# Mutating a minibinder against a Bacillaceae DNA repair methyltransferase

The target is methylated-DNA--protein-cysteine methyltransferase from Bacillaceae.

Target sequence: MKFVKLDSPIGPLSIVRSEKGICSVNFYHMIESTELTLDEQDALLQKAAVQLSQYFNRERHVFDLTLDIKGTLFQENVWRALCSIPFGKTVSYQEIAVMCGNHKAVRAVGQANKRNPVPIIIPCHRVIGKNKSMTGYSGKEIDKKMRLLQLEGAL

Starting binder sequence: MLSSEELKAKIAELMRQNKEDYLDASEALANAKSILQKKGSGVFEFTDSNGQTLTWSVSKDSKEELDELERLIDEIDDYYDELENQ

In silico complex, binder last:
């Protein structure tokens, strides 16, 4: 797999691609390994880096990137529902569960949301607890979620 | 594969032992329901943090099996809601 590094207002990022598309976004700078090569000249990775930079400059609200993400059928349903949340808007975990055809699966939605392999591009940060709760995110993840929502004008 | 009674007993055990296993079991049940809705039959399969695998077959054409899956999802959510309110 190939990757590129990006600096952002929320800290270091790495963008990873497979042969089929973008497969992860990480909140740290990765290093090369046997199976992971830094490639700053890769066309798709540069397209992703440009689009993320445009997003952080508030010039882009919708991503146009080929993704190669894999999950259970339920996870894929959740991630697809997340993509319908507009920039600057938020929804509850319960609303996502309804969109997935299982209004009782609120905690399962939380787990699937947490397991999003491409945060920001798939906007898992736009899901909040019903009482404006940030529970379900770690302390560092809560900070990044809040900063993304503030950037979008959704707080 | 576990019977519905064996699955209930194991889920109750997971609720006492490990919050992450409870949350992962909840996601596995939701996935089984998604497969059932799409394909007319499905299998709940989940391996807990102790390496123990829970397996349960469900069919959309069997009202009793569908009702049991929905009841188990409700029990997990209700139990968690009760813990948060204590």

All structures and binding outcomes here came from computational prediction, and none was measured.

## Along binder helix 2

The mutant containing Y22Q was predicted to bind more loosely than the starting design. Y22 had lain against target R107 and hydrogen bonded to it, whereas glutamine hardly reached it. Binder K19 also ended up near R107, putting positive charges close together, which may have added to the cost. The mutation was dropped.

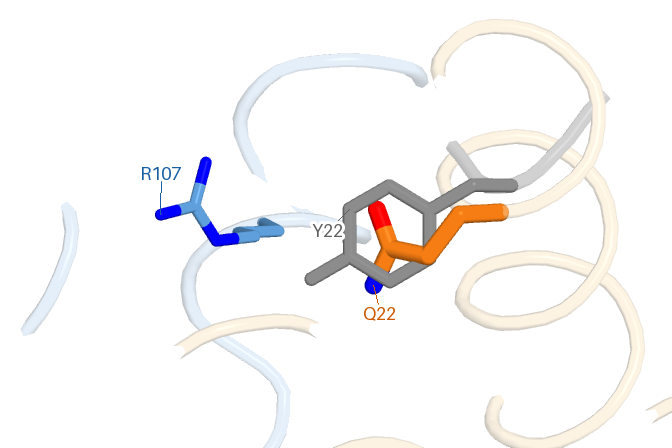
Y22Q beside target R107, with the old side chain in gray, the new one in orange and target residues in blue. Only one of the repeated predictions is pictured each time, with dashes for its possible hydrogen bonds; the discussion ignores those that don't recur across predictions.

When K33Y, I35E and E45T were introduced together, predicted binding improved, and this became the best design so far. The mutated residues' contacts explained little: position 33 still only grazed target N102, position 35 still rested on target L73, and position 45, in strand 1, had no lasting contact either way. Binder E20 did gain a hydrogen bond to target Q111, but this mutant alone could not assign credit. All three mutations were carried forward.

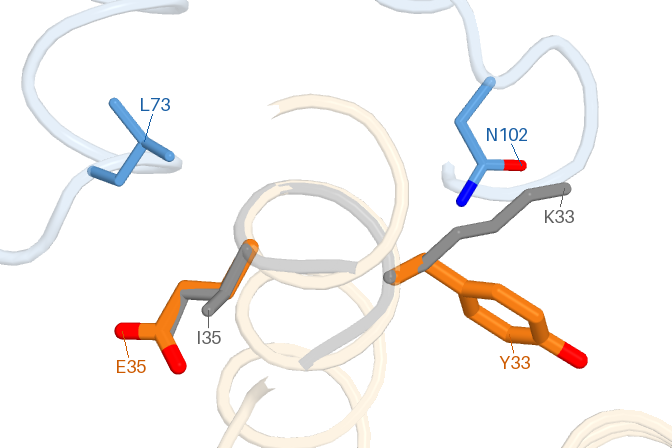
I35E and K33Y with target L73 and N102.

Once A30F was introduced, the design was predicted to be neither a tighter nor a weaker binder. Alanine had touched target F74, and the phenylalanine ring also reached N102, K104, A105 and A108. Meanwhile, binder S34 lost contact with F74. There was evidently room for a ring, but filling it brought no net gain, so A30 stayed.

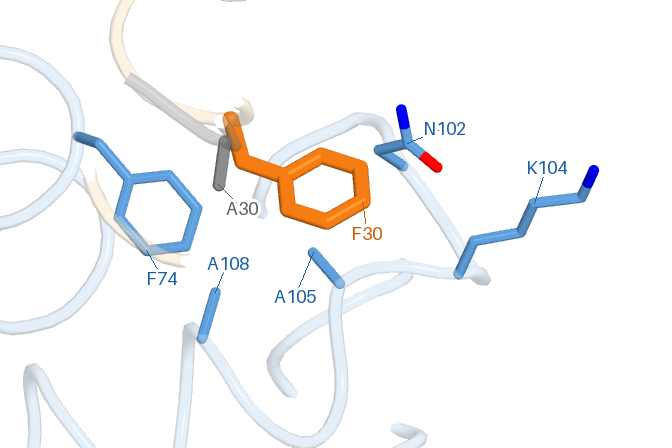
A30F among target F74, N102, K104, A105 and A108.

The sequence containing E27L bound more loosely in the prediction and was not kept. E27 had nestled among target F74, A108, Q111 and A112 while hydrogen bonding to Q75 and forming a salt bridge with R115. Leucine kept most of the packing but could make neither polar interaction. Binder E20 and D24 also lost their hydrogen bonds to Q111, and E20 its salt bridge with target K114. The site seemed to need the carboxylate as well as the carbon chain.

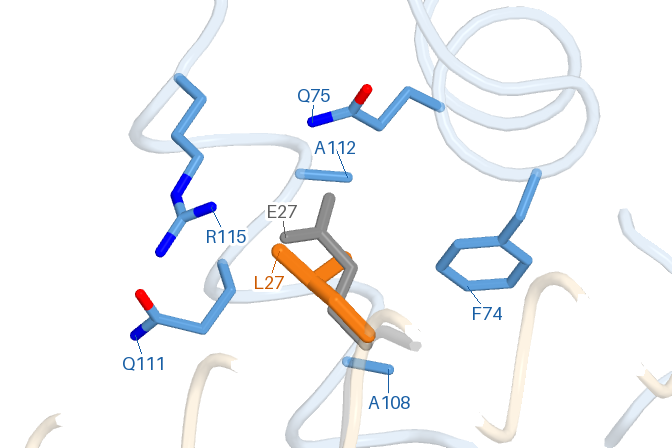
E27L with target F74, Q75, A108, Q111, A112 and R115.

With L23H added to the best design so far, predicted binding was greatly weakened, so leucine stayed. Histidine lay against target Q111 just as leucine had, but E20 and D24 no longer hydrogen bonded to that residue, and the E20 salt bridge to target K114 disappeared. A flat, polar ring may have supported those neighbours less well than an aliphatic side chain.

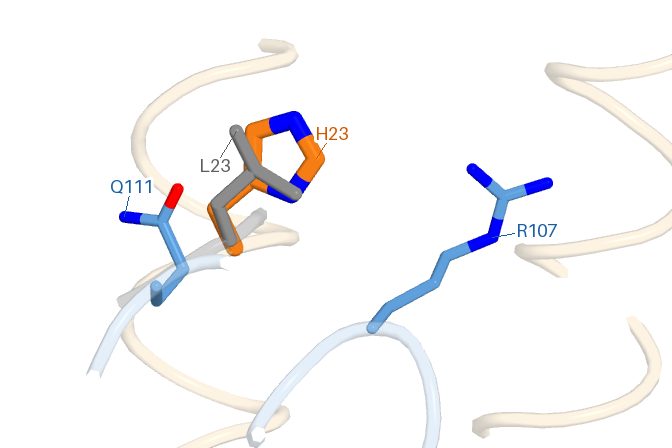
L23H near target R107 and Q111.

N31Y made the design a far weaker predicted binder and was discarded. N31 had sat against target T72 and F74, hydrogen bonding to the backbone of L73 and F74. A small amide is well suited to meeting exposed backbone, and tyrosine was probably too bulky to take its place. The mutant had no reliable bound structure in which to check this.

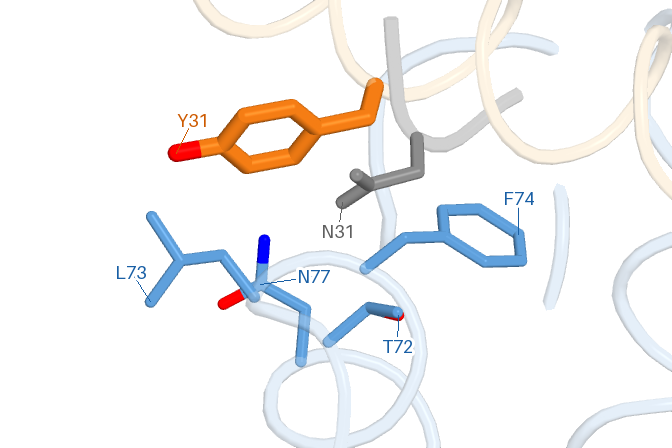
N31Y with target T72, L73, F74 and N77.

## Helices 2 and 3 around target F74, K104 and R107

The mutant carrying M15F, E27L and I73E was predicted to bind much more loosely and was set aside. Position 15, in helix 1, made no lasting target contact before or after. In helix 3, the new E73 formed a salt bridge with target R107, but L27 retained only its contacts with F74 and A108. Binder E20 lost its bonds to target Q111 and K114, and Y22 no longer lay against R107. E27L had already hurt alone, though the other mutations may have deepened the loss.

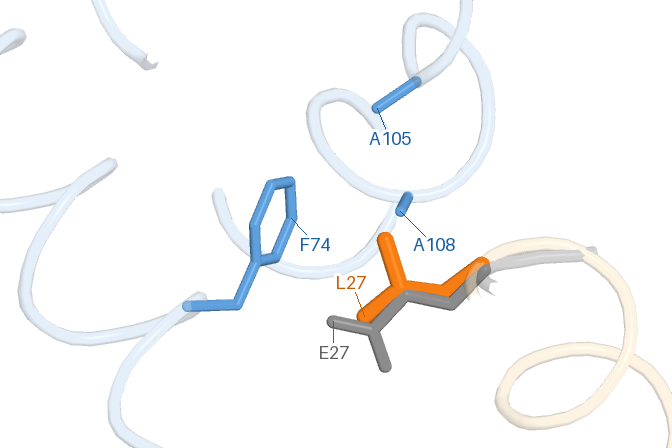
E27L with target F74, A105 and A108, shown with the old binder laid onto the new pose.

When E20P, Y22W and E27I went in together, predicted binding fell sharply, no dependable pose emerged, and none was kept. The original residues had bonded to target Q111 and K114 (E20), R107 (Y22), and Q75 and R115 (E27). Both carboxylates were now gone, and proline can disturb a helix, so there were several plausible causes.

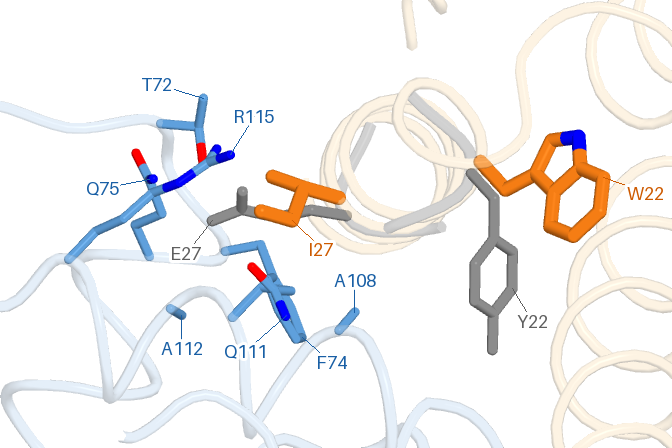
E27I and Y22W with target residues including F74, Q75, Q111 and R115.

S34Y left the design an essentially unchanged binder in the prediction, so serine stayed. Tyrosine kept the contacts with target L73 and F74 and extended to N77. Binder K39 replaced E35 and K38 against L73, and E70 left target K104. As at position 30, a large ring seemed to trade some contacts for others.

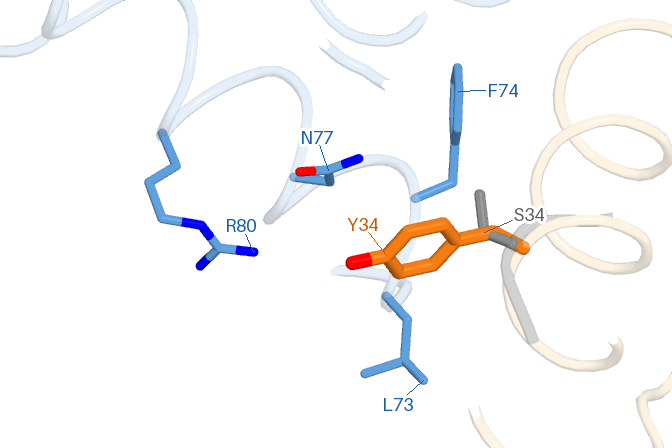
S34Y with target L73, F74, N77 and R80.

The sequence containing E70D was predicted to bind about as tightly as the best design so far and was not adopted. In helix 3, glutamate had rested against target K104, and the shorter aspartate formed a salt bridge with it. Ion pairs on a surface compete with water, which may be why this one added nothing noticeable.

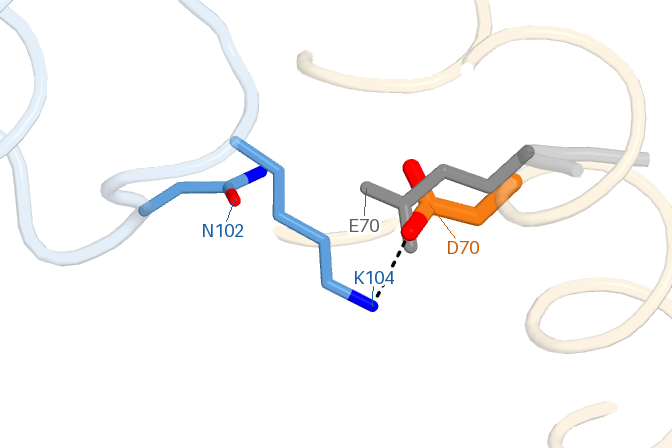
E70D near target N102 and K104.

## The contacts with target Q111 and L73

Introducing L23S greatly weakened predicted binding, and the mutation was dropped. Serine still touched target Q111, but binder E20 lost its bonds to Q111 and K114, and E35 came away from target L73. A small polar residue had now disrupted E20 much as histidine did, suggesting that leucine's hydrophobic shape helped seat the helix.

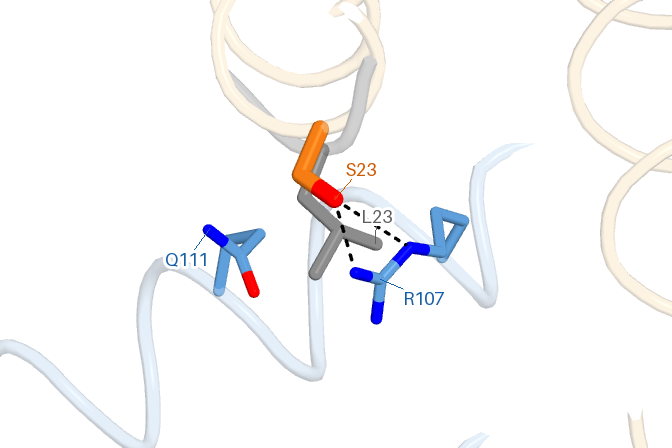
L23S near target R107 and Q111.

Once L23G, E35N and K38I were introduced, the design became a much weaker predicted binder and was not kept. Glycine scarcely reached target Q111, while N35 and I38 stayed on L73 as their predecessors had. Binder Y33 settled against target N102, and I73 and D74 replaced E70 at K104, but Y22 lost its hydrogen bond to R107. Removing the leucine side chain was a likely contributor, although it was not isolated here.

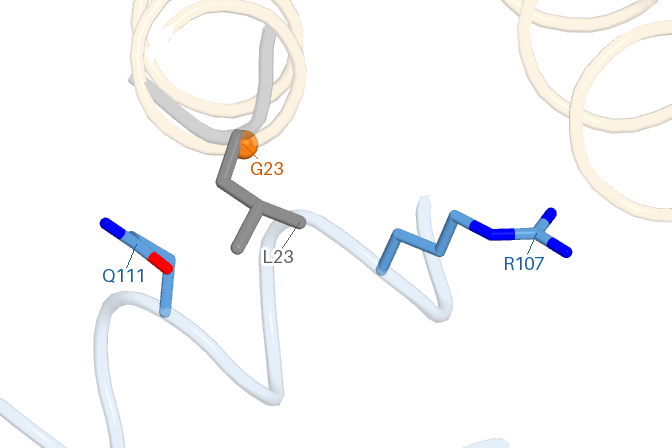
L23G near target R107 and Q111.

The mutant containing E35I, which restored the starting residue, was predicted to bind far more loosely, so E35 stayed. Either side chain rested on target L73, yet with isoleucine the distant hydrogen bonds from E20 to target Q111 and from Y22 to R107 vanished. This suggested that I35E had mattered in the earlier gain with K33Y and E45T. The local contacts did not explain why.

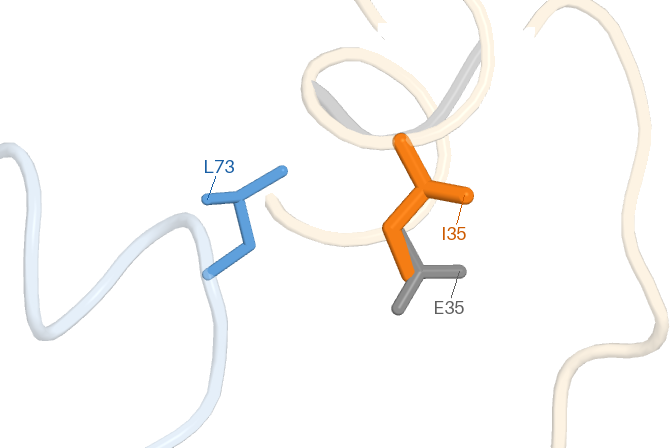
E35I beside target L73.

When E20A, L23F and D77E were introduced, predicted binding was weakened, and all three were dropped. Alanine gave up E20's bonds to target Q111 and K114, and binder D24 also let go of Q111. F23 touched R107 as well as Q111, while E77 preserved aspartate's packing and salt bridge with R107. The lost polar bonds offered the simplest explanation, but the mutations' effects could not be separated.

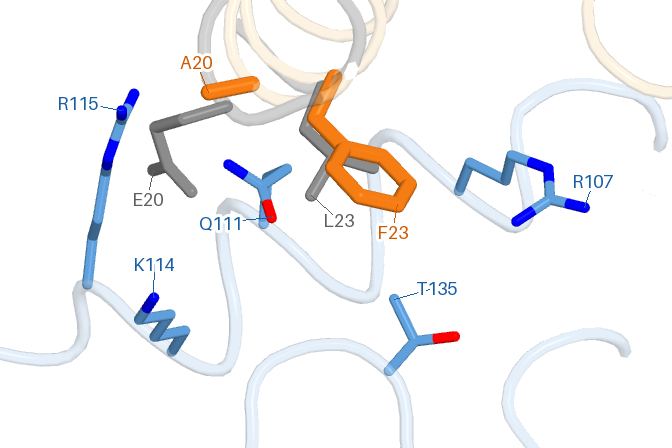
L23F and E20A with target R107, Q111, K114, R115 and T135.

## The target's R107 and F74 patches

Y22F, L23I and D81K together produced a far weaker predicted binder with no trustworthy pose, and were discarded. Y22F removed the hydroxyl from a residue that had hydrogen bonded to target R107, and L23I altered the shape presented to Q111. D81K replaced a salt bridge partner of R107 with a positive charge. Repulsion was plausible, though never tested alone.

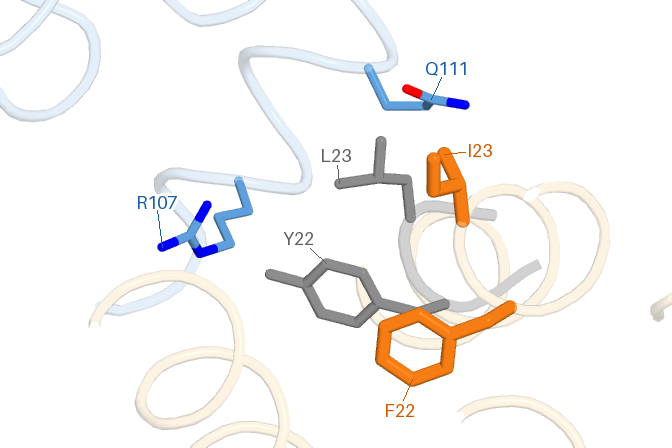
L23I and Y22F with target R107 and Q111, shown with the mutant laid onto the earlier design's pose.

The sequence containing A30L, K38S and E70A was predicted to bind much more loosely and was not kept. The original residues had touched target F74, L73 and K104, respectively. Positions 30 and 70 had each tolerated a different substitution, but here the binder could not be placed reliably, so the cause remained unclear.

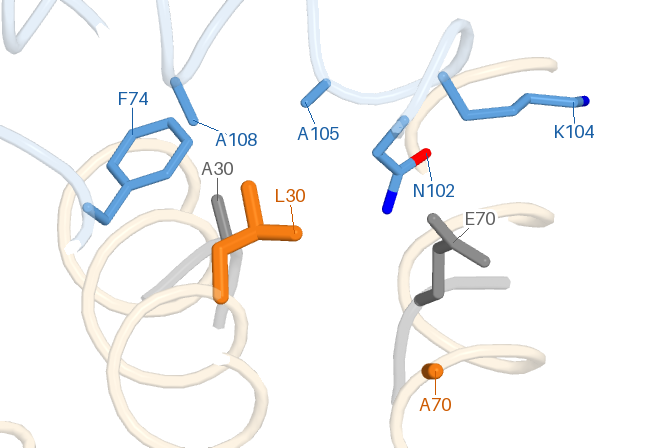
A30L and E70A with target F74, N102, K104, A105 and A108.

With N31K, K38R and E70R introduced, predicted binding was severely weakened, and these too were dropped without yielding a credible pose. N31K removed the amide that had met the backbone of target L73 and F74, K38R altered a contact with L73, and E70R put a positive charge where glutamate had touched K104. Lost backbone bonds and repulsion could both have contributed.

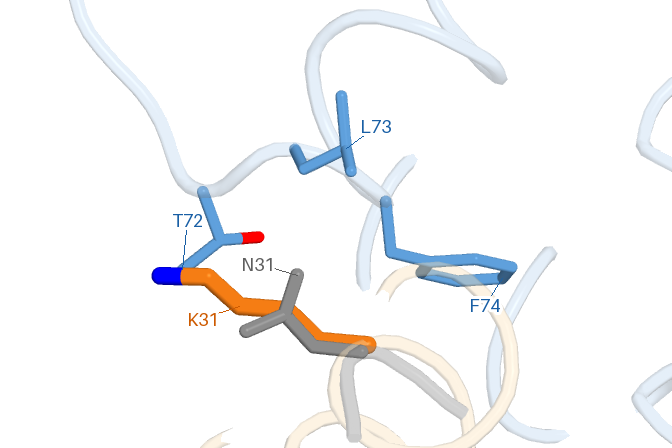
N31K with target T72, L73 and F74, shown with the mutant laid onto the earlier design's pose.

Once Y22M was introduced, the design became a tighter predicted binder, and the mutation was kept. Methionine gave up tyrosine's hydrogen bond and packing with target R107, only brushing it. Binder D74 gained a salt bridge with R107, while S34 lost contact with target F74. Glutamine had also withdrawn from R107 but fared worse, albeit in the starting background, so removing the ring was probably not the whole story. A flexible, nonpolar residue may have better let R107 settle against the acids of helix 3.

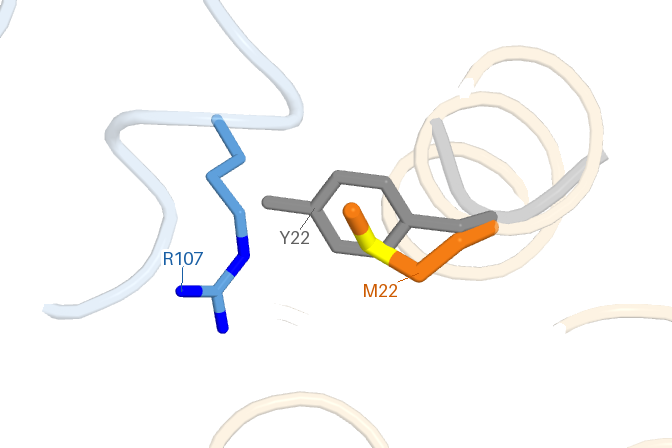
Y22M beside target R107.

## What the target wants from a binder

The best design overall carried Y22M, K33Y, I35E and E45T. It had a confidently modelled interface and was predicted to bind far better than the start.

Final binder sequence: MLSSEELKAKIAELMRQNKEDMLDASEALANAYSELQKKGSGVFTFTDSNGQTLTWSVSKDSKEELDELERLIDEIDDYYDELENQ

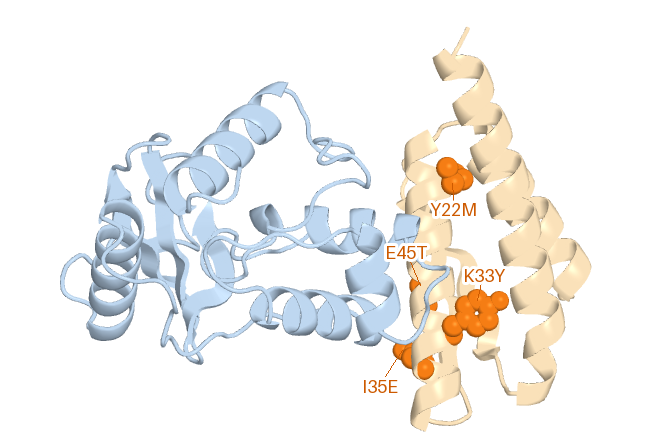
The final complex, with the target in pale blue, the binder in pale orange and side chains that differ from the start as orange spheres.

The predictions favored an acidic binder face against the target's basic residues. On helix 2, E27 joined packing near target F74 with bonds to Q75 and R115, while E20 and D24 held Q111 and paired with K114 and R115, respectively. On helix 3, D74 and D77 met target R107, and either acid served at position 70, beside K104.

They also favored leucine at binder position 23 against target Q111, and asparagine at 31 for the backbone of L73 and F74. Methionine was preferred to tyrosine at 22, and glutamate to isoleucine at 35. Aromatic rings at 30 or 34 were tolerated without predicted benefit.

The changes to avoid, by these predictions, were polar replacements for L23, a bulky residue at 31 and a hydrophobic one at 27. New positive charges facing target K104 or R107 also looked risky, although they appeared only alongside other mutations.